User: The target is an FeS cluster biogenesis domain-containing protein from the TACK group.

Target sequence: MSNTQTTKLVTITPKAAEKVKAFMAEETEKPEFLRVYVQGGGCSGLSYGMGFEKASEEDDLVIEENGVKMVIDSYSVDYLKGANIDYIESLMGAGFKINNPNVTKSCSCGSSFSTS

Starting nanobody, numbered sequentially along the chain: QVQLAESGGGLVQAGGSLRLSCAASGRISSFPNMGWFRQAPGKERDFVAGIIIDAGNTYYADSVKGRFTITRDNYKNTLYLQMDSLKPEDTAVYYCKGFEPYGSPFGVRTVWGQGTLVTVSS

Backbone model:
């Protein structure tokens, strides 16, 4: 079926997905969704964020990959298209990193971006 | 837990203006973004306008572009919707929405206000 193509707007690596599921299992509220969003901040003016949420909203886009259900506000899609969630461990610490090769970066912090 | 409370709704003639307010019980600067939604009788809740709180970037549904303006005041912890050139089709209950950190360092929760009715008469 040529019209059944699914384009995933946000992706998550297997390593990050396993960490998300592990952290969700530790939460008292038993969240089922990873909310991915854009926020103000970072040295370029915008940055990505994520958080654990119990329920989706009617206007959310829901994407499931590697056993993780991600939710995205419908009006944020243009900023989030192409974002990839990874989990990295280094000598400086461990944590989630959200990358998007499709956006312009104007600083060295790695998480921020500019739309202009 | 931050609570949101809308005000400013009422009855207005077509072509008129209203300004809605959404007062937060805490700091809206902790919200990544906020927005206004509306629900007309018998219809699904529709997006109206949104704003990224720290950055100030705004977004509008096509049906309200050029007529509505979303703003925020981080000092007063209040989100506003200036509605100009109102049409009968704008009649709806208007809701304020945001989400905030909750429960744990990783937890978030969506927060809705209770709504304020806007009626636009022809």
């Amino acid at each position: 079926m040529s019209n059944t193509q699914t384009t995933k707007l946000v992706t998550i690596t297997p390593k990050a997905a396993e960490k998300v599921k592990a952290f969700m299992a530790e939460e008292t509220e038993k969240p089922e969704f990873l909310r991915v969003y854009v926020q103000g901040g970072g040295c370029s003016g915008l940055s990505y964020g994520m958080g654990f949420e119990k329920a989706s909203e009617e206007d959310d886009l829901v994407i499931e990959e590697n056993g993780v259900k991600m939710v995205i506000d419908s009006y944020s899609v243009d900023y989030l298209k192409g974002a990839n969630i990874d989990y990295i461990e280094s000598l400086m610490g461990a944590g989630f990193k959200i990358n998007n090769p499709n956006v312009t970066k104007s600083c060295s912090c790695g998480s921020s971006f500019s739309t202009s | 837990q931050v609570q949101l409370a809308e005000s400013g709704g009422g009855l207005v003639q077509a072509g008129g203006s209203l300004r809605l307010s959404c007062a937060a019980s805490g700091r809206i600067s902790s919200f990544p973004n906020m927005g206004w939604f509306r629900q007309a009788p018998g219809k699904e809740r529709d997006f109206v306008a949104g704003i990224i709180i720290d950055a100030g970037n705004t977004y509008y549904a096509d049906s309200v572009k050029g007529r509505f303006t979303i703003t925020r005041d981080n000092y007063k912890n209040t989100l506003y919707l200036q509605m100009d050139s109102l049409k009968p089709e704008d009649t709806a209950v208007y809701y304020c929405k945001g989400f905030e950190p909750y429960g744990s360092p990783f937890g978030v929760r969506t927060v809705w206000g209770q709504g304020t009715l806007v009626t636009v008469s022809s």

Advisor: All structures and binding effects here are computed predictions, with no experimental test behind them.

User: The first trial makes F99P, R109Y and T110S in the binder's CDR3. What happens?

Advisor: Predicted binding is much weaker, so the starting design remains the template, the best design so far. In it, F99 rests against target R35 and Y37, R109 grazes target E53, and T110 hydrogen-bonds to E53 while touching target E57. The variant has no reliable pose, and the loss cannot be assigned to any one replacement.

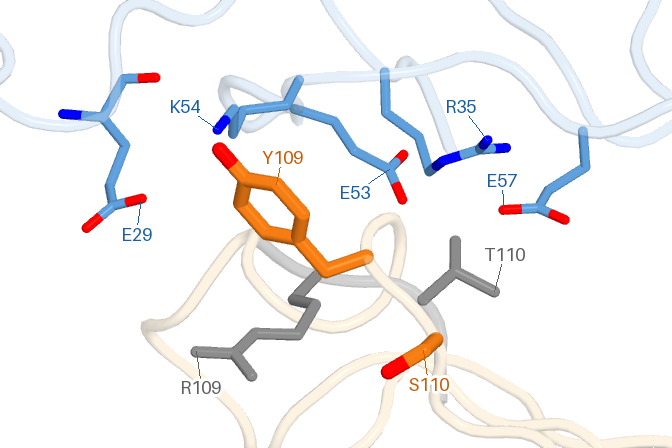
T110S and R109Y are overlaid on the earlier pose near target R35, E53 and E57, with old side chains gray, new ones orange and target residues blue. Throughout, dashed lines are the polar contacts of just the one model drawn; a bond that most other predictions lack is treated as absent in the text.

User: What about N33M in CDR1, with Y102N and S104T in CDR3?

Advisor: This variant ranks lower than the template. Binder N33 and S104 normally hydrogen-bond to target Y75 and E27 respectively, and Y102 lies against target E29. Methionine lacks asparagine's hydrogen-bonding amide, and asparagine offers less surface than tyrosine. Either could matter, but the new contacts are uncertain.

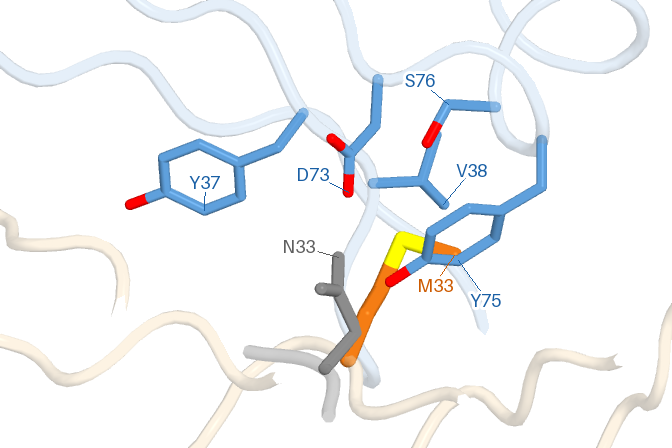
N33M is shown with target Y37, V38 and Y75.

User: And Y102L alone?

Advisor: The predicted effect is negative. Tyrosine lays a flat ring with a polar tip against target E29, which may suit that charged loop better than a branched hydrocarbon does. That is an inference, since the leucine variant cannot be placed with confidence.

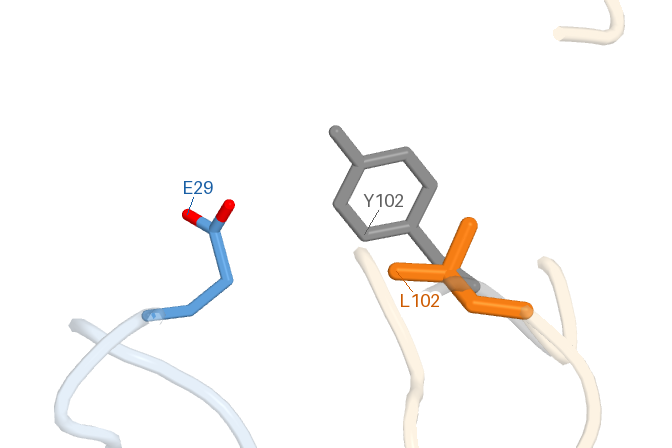
Y102L appears beside target E29.

User: How does the binder fare with P32Y in CDR1, I52M in CDR2 and F99L in CDR3?

Advisor: It outperforms the template in silico, and all three replacements carry forward. Y32 meets target Y37 as proline did, M52 keeps target V38 and Q39 and adds G40, and L99 takes over phenylalanine's contacts with target R35 and Y37. Among other shifts, binder F37 moves from target D59 to Y75, V108 gains target R35, and binder E44 is no longer close to the like-charged target E58. This trial alone cannot show which replacement helps.

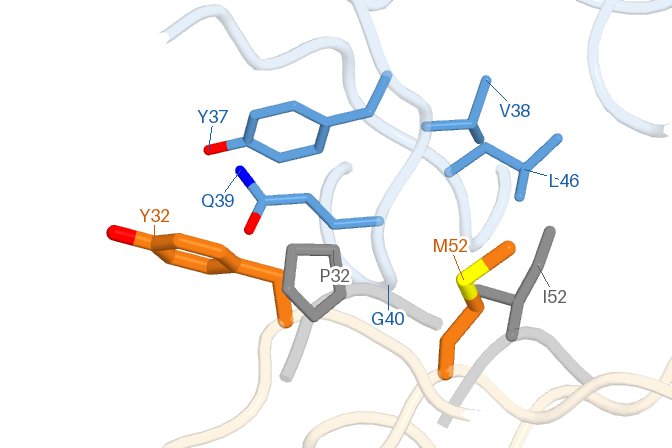
I52M and P32Y are shown along target Y37, V38, Q39 and G40.

User: On that template, what do Y32K, S104A and T110Y do?

Advisor: By the model, they make the nanobody far less likely to bind. Lysine removes the ring lying against target Y37, alanine lacks a hydroxyl to offer target E27, and tyrosine puts bulk where threonine bonds to target E53. With three sites changed and no dependable pose, the cause stays open.

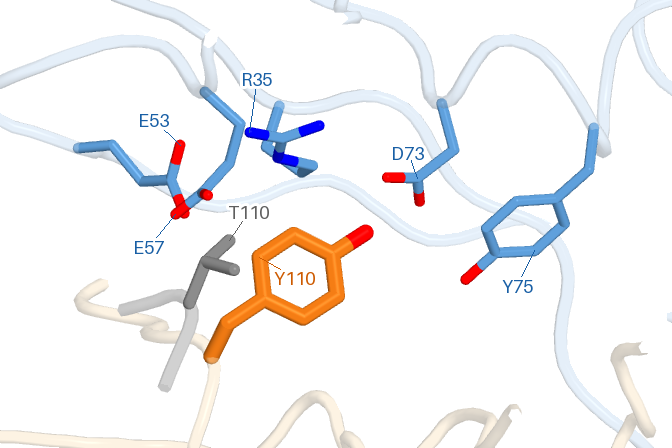
T110Y is drawn near target R35, E53 and E57.

User: Suppose the replacements are Y32R, L99Y and S104T.

Advisor: That combination ranks far lower. In the template, Y32 and L99 both touch target Y37, L99 also meets target R35, and S104 bonds to target E27. Adding a charge and a larger polar ring around Y37 might disturb that patch, though the variant's placement is too uncertain to tell.

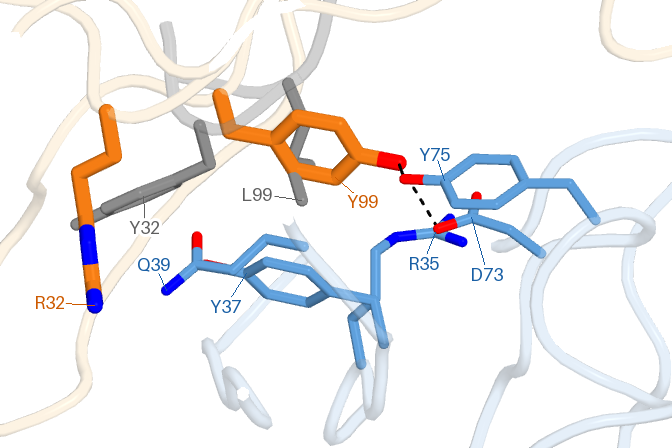
L99Y and Y32R appear with target R35, Y37 and Q39.

User: What does N33T do by itself?

Advisor: It makes predicted binding much weaker. In this template, N33 hydrogen-bonds to target Y75 and to the backbone of target V38. Threonine is also polar, but it is shorter and branches near the backbone, so it probably cannot bridge the two. No reliable pose confirms this.

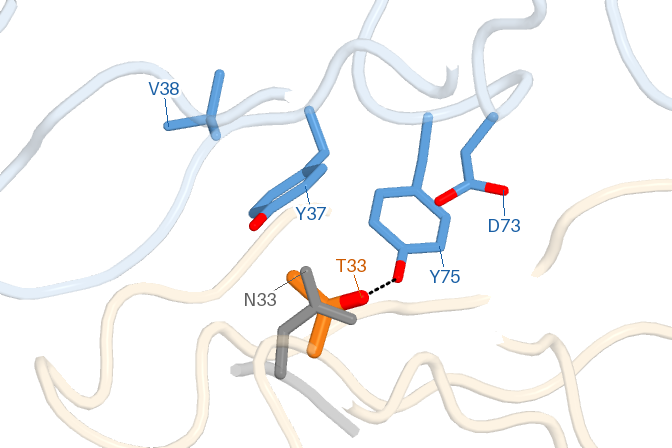
N33T is shown near target V38 and Y75.

User: How about T110R?

Advisor: The predicted effect is strongly negative. T110 bonds to target E53 through both backbone and side chain, and sits against target E57. Arginine might seem a natural partner for these glutamates, yet the model finds no convincing pose. The fit of a short hydroxyl-bearing side chain may count for more here than opposite charge.

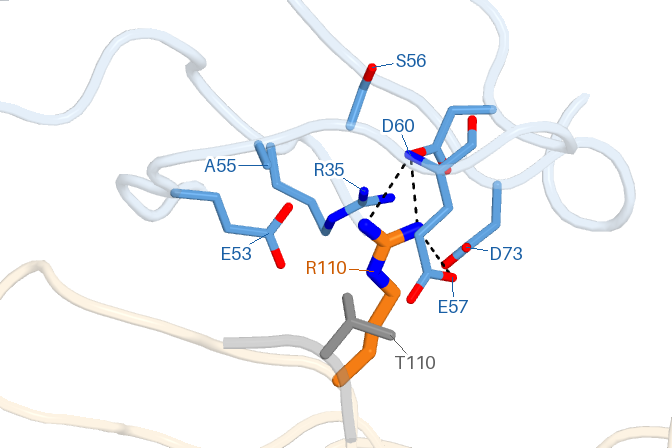
T110R is drawn among target R35, E53, E57 and D60.

User: What is the result of Y32W in CDR1?

Advisor: It underperforms the template by a wide margin in silico. Y32 leans on target Y37, while tryptophan's contacts cannot be established. Being aromatic is apparently not enough, and the larger double ring may be hard to accommodate.

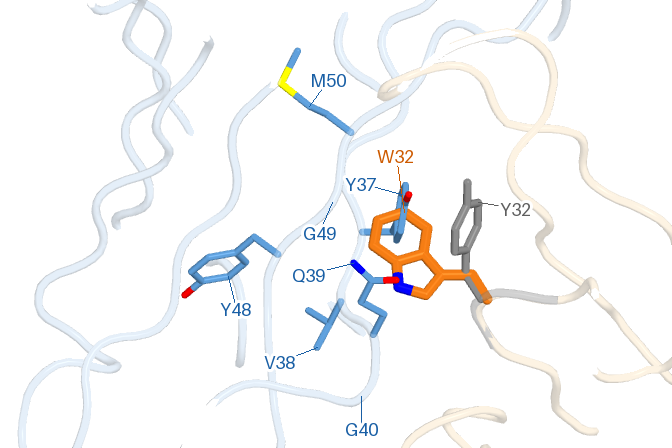
Y32W is overlaid on the earlier pose beside target Y37, V38 and Q39.

User: And T110K in CDR3?

Advisor: This variant ranks far below the template. Lysine, like arginine, removes the hydroxyl that bonds to target E53 and leaves the pose uncertain. The two trials suggest that long, positive side chains fit poorly here, perhaps because of their size or the nearby positive charge of target R35.

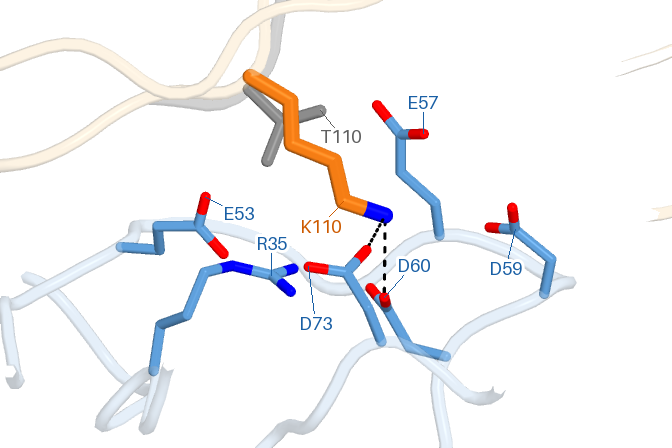
T110K appears with target R35, E53 and E57.

User: What happens with V108Y, also in CDR3?

Advisor: Binding becomes far less likely, by the model. V108 nestles against target R35, G51 and E53, and its backbone hydrogen-bonds to that of target F52, in a strand. The variant has no trustworthy pose, but a plausible reading is that tyrosine's bulk keeps the two backbones from pairing.

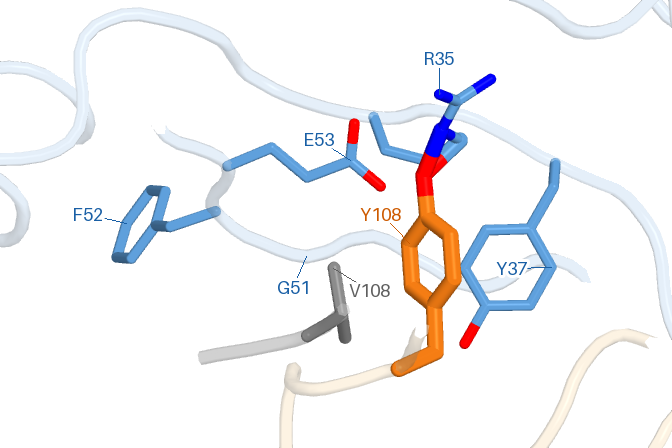
V108Y is shown with target R35, G51, F52 and E53.

User: How does Y32N compare with the template?

Advisor: Its predicted binding is much weaker. The ring touching target Y37 gives way to a small polar amide, which probably makes a poorer partner for an aromatic surface. Where the asparagine would sit is unresolved.

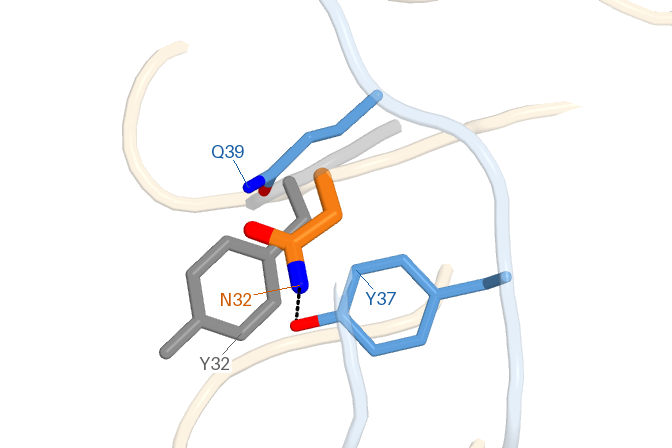
Y32N is drawn beside target Y37 and Q39.

User: And Y32P, which restores the starting residue?

Advisor: This design ranks higher and becomes the template. Proline touches target Y37 just as tyrosine did, while binder Y102 gains packing and a hydrogen bond with target E29. Proline often stacks well on aromatic rings and also restrains the backbone, so it may combine contact with a CDR1 shape that tyrosine, tryptophan and asparagine support less well.

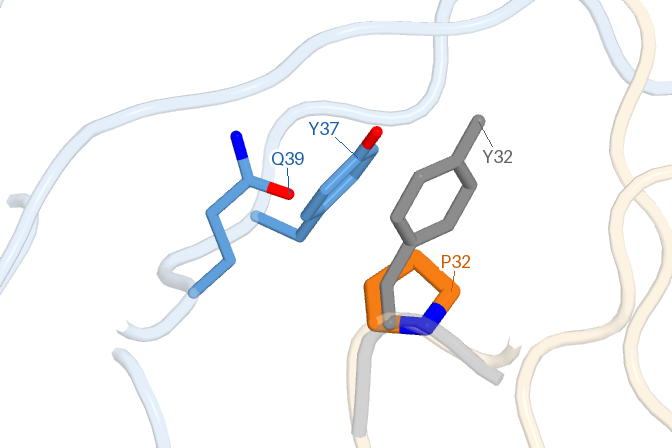
Y32P is drawn beside target Y37 and Q39.

User: What comes of combining L99Y, Y102G and T110D in CDR3?

Advisor: The predicted effect is large and negative. Tyrosine enlarges the side chain against target R35 and Y37, glycine removes the one that engages target E29, and aspartate brings negative charge toward target E53 and E57. Each is a possible liability, but they are not separated here, and the pose is unreliable.

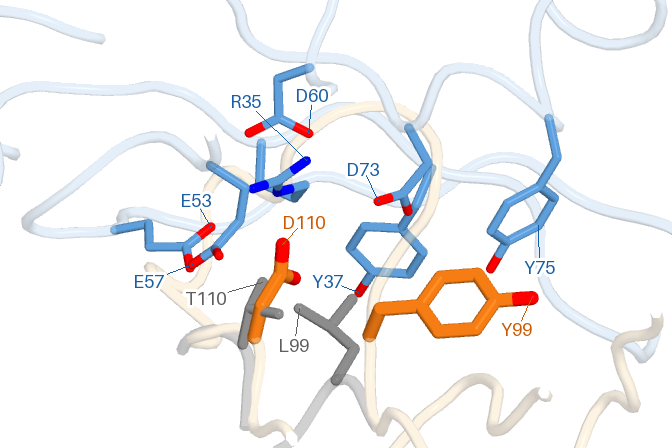
L99Y and T110D are overlaid on the earlier pose near target R35, Y37, E53 and E57.

User: What about N57H in CDR2?

Advisor: Predicted binding is essentially unchanged, and the template keeps N57. Asparagine only brushes target G45, whereas histidine reaches target L46 and hydrogen-bonds to target Y79. The added contacts bring no clear benefit, for reasons they do not themselves reveal.

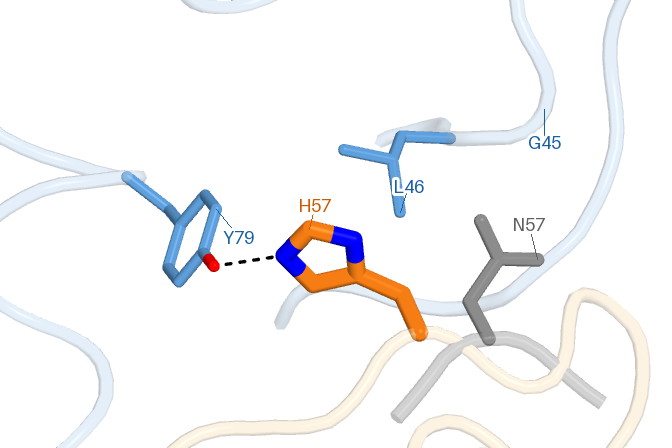
N57H appears with target G45, L46 and Y79.

User: M52I returns a CDR2 position to its starting residue. How does it fare?

Advisor: It outperforms the template in silico and is carried forward. Isoleucine keeps methionine's contacts with target V38, Q39 and L46 but gives up G40, and binder Y102 loses its hydrogen bond to target E29. The contacts therefore do not explain the gain, although a less flexible side chain may cost less to hold in place.

The template now differs from the start only by F99L, which points to leucine as the useful part of the earlier triple replacement.

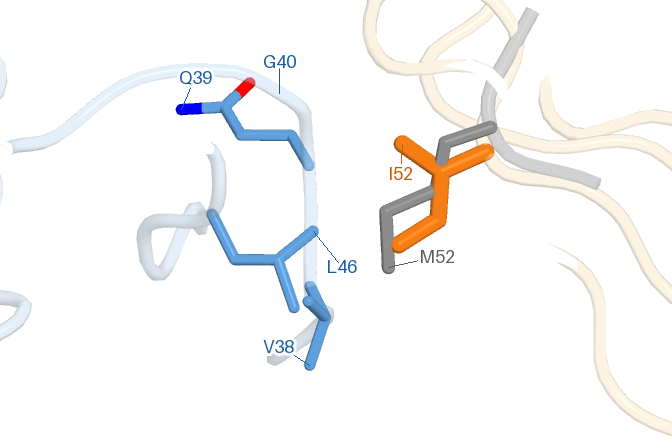
M52I is shown against target V38, Q39, G40 and L46.

User: What does G107M do in CDR3?

Advisor: Predicted binding is stronger, making this the new template. Glycine has only a glancing contact with target F52, while methionine lies against target E27, E29, P31 and F52. Its long, flexible side chain seems to fill unused space lined by two nonpolar rings and the carbon stems of the glutamates. Neighboring binder V108 loses its contact with target E53, apparently an affordable cost.

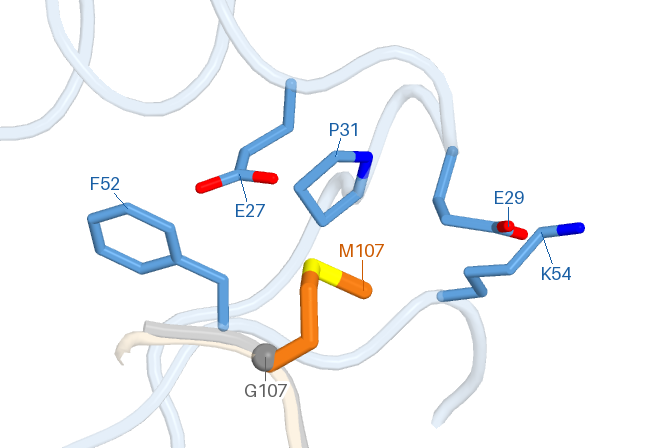
G107M is drawn among target E27, E29, P31 and F52.

User: And D54E in CDR2, together with L99Y and F106V in CDR3?

Advisor: That variant ranks far lower, so the template stands. E54 skims target G40, much as aspartate skims G40 and G41. Y99 hydrogen-bonds to and presses against target R35 and D73, but loses leucine's contact with target Y37. V106 keeps the packing and backbone bond with target F52 and adds target E27, while binder N33 gains a bond to the backbone of target V38.

More hydrogen bonds thus do not ensure a better design. Losing the Y37 contact or the F106 ring may outweigh them, but neither is isolated.

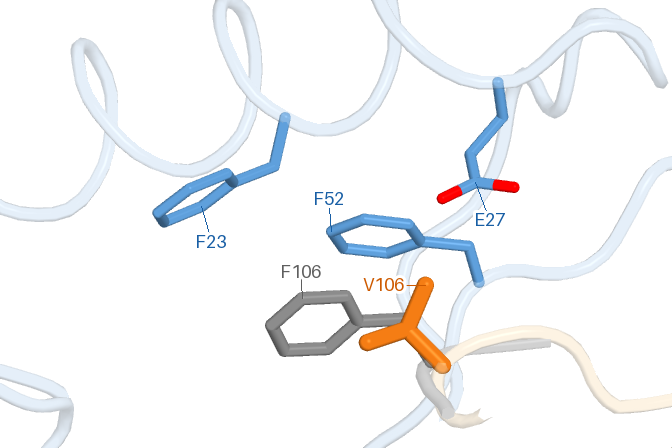
F106V appears with target F23, E27 and F52.

User: Which design is best overall?

Advisor: The one carrying F99L and G107M, which ranks far higher than the start and has a confidently predicted interface.

Its sequence is: QVQLAESGGGLVQAGGSLRLSCAASGRISSFPNMGWFRQAPGKERDFVAGIIIDAGNTYYADSVKGRFTITRDNYKNTLYLQMDSLKPEDTAVYYCKGLEPYGSPFMVRTVWGQGTLVTVSS

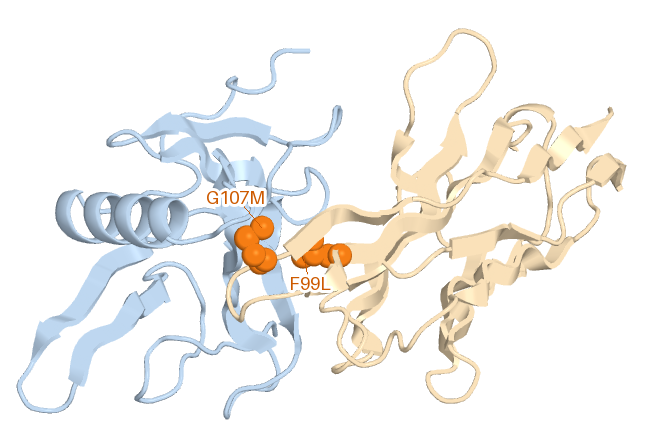
The whole complex shows the target in pale blue and the binder in pale orange, with the F99L and G107M side chains as orange spheres.

User: What does this target want from a binder?

Advisor: The predictions favor an interface carried largely by CDR3. Binder F106 and V108 pair their backbones with target F52, and between them a long nonpolar side chain, M107, reaches toward target P31. Compact residues are preferred nearby: valine at 108, threonine at 110 to bond with target E53, and leucine over phenylalanine at 99, against target R35 and Y37. Binder Y102, S104 and K97 meet the target's acidic E29, E27 and D73 with a ring, a hydroxyl and a salt bridge respectively.

Outside CDR3, the predictions favor proline at 32 against target Y37, asparagine at 33, and isoleucine at 52 against target V38, Q39 and L46. The binder's aromatic F37, F47 and Y59 gather around target Y75, and W112 bonds to target E57, though these four and K97 are never varied.

The single replacements to avoid are arginine or lysine at 110, tyrosine at 108, tryptophan or asparagine at 32, threonine at 33 and leucine at 102. Tyrosine at 99 is also suspect, but appears only in combinations. Overall, the predictions favor filling open space while keeping closely fitted positions compact, over simply adding charge or hydrogen bonds.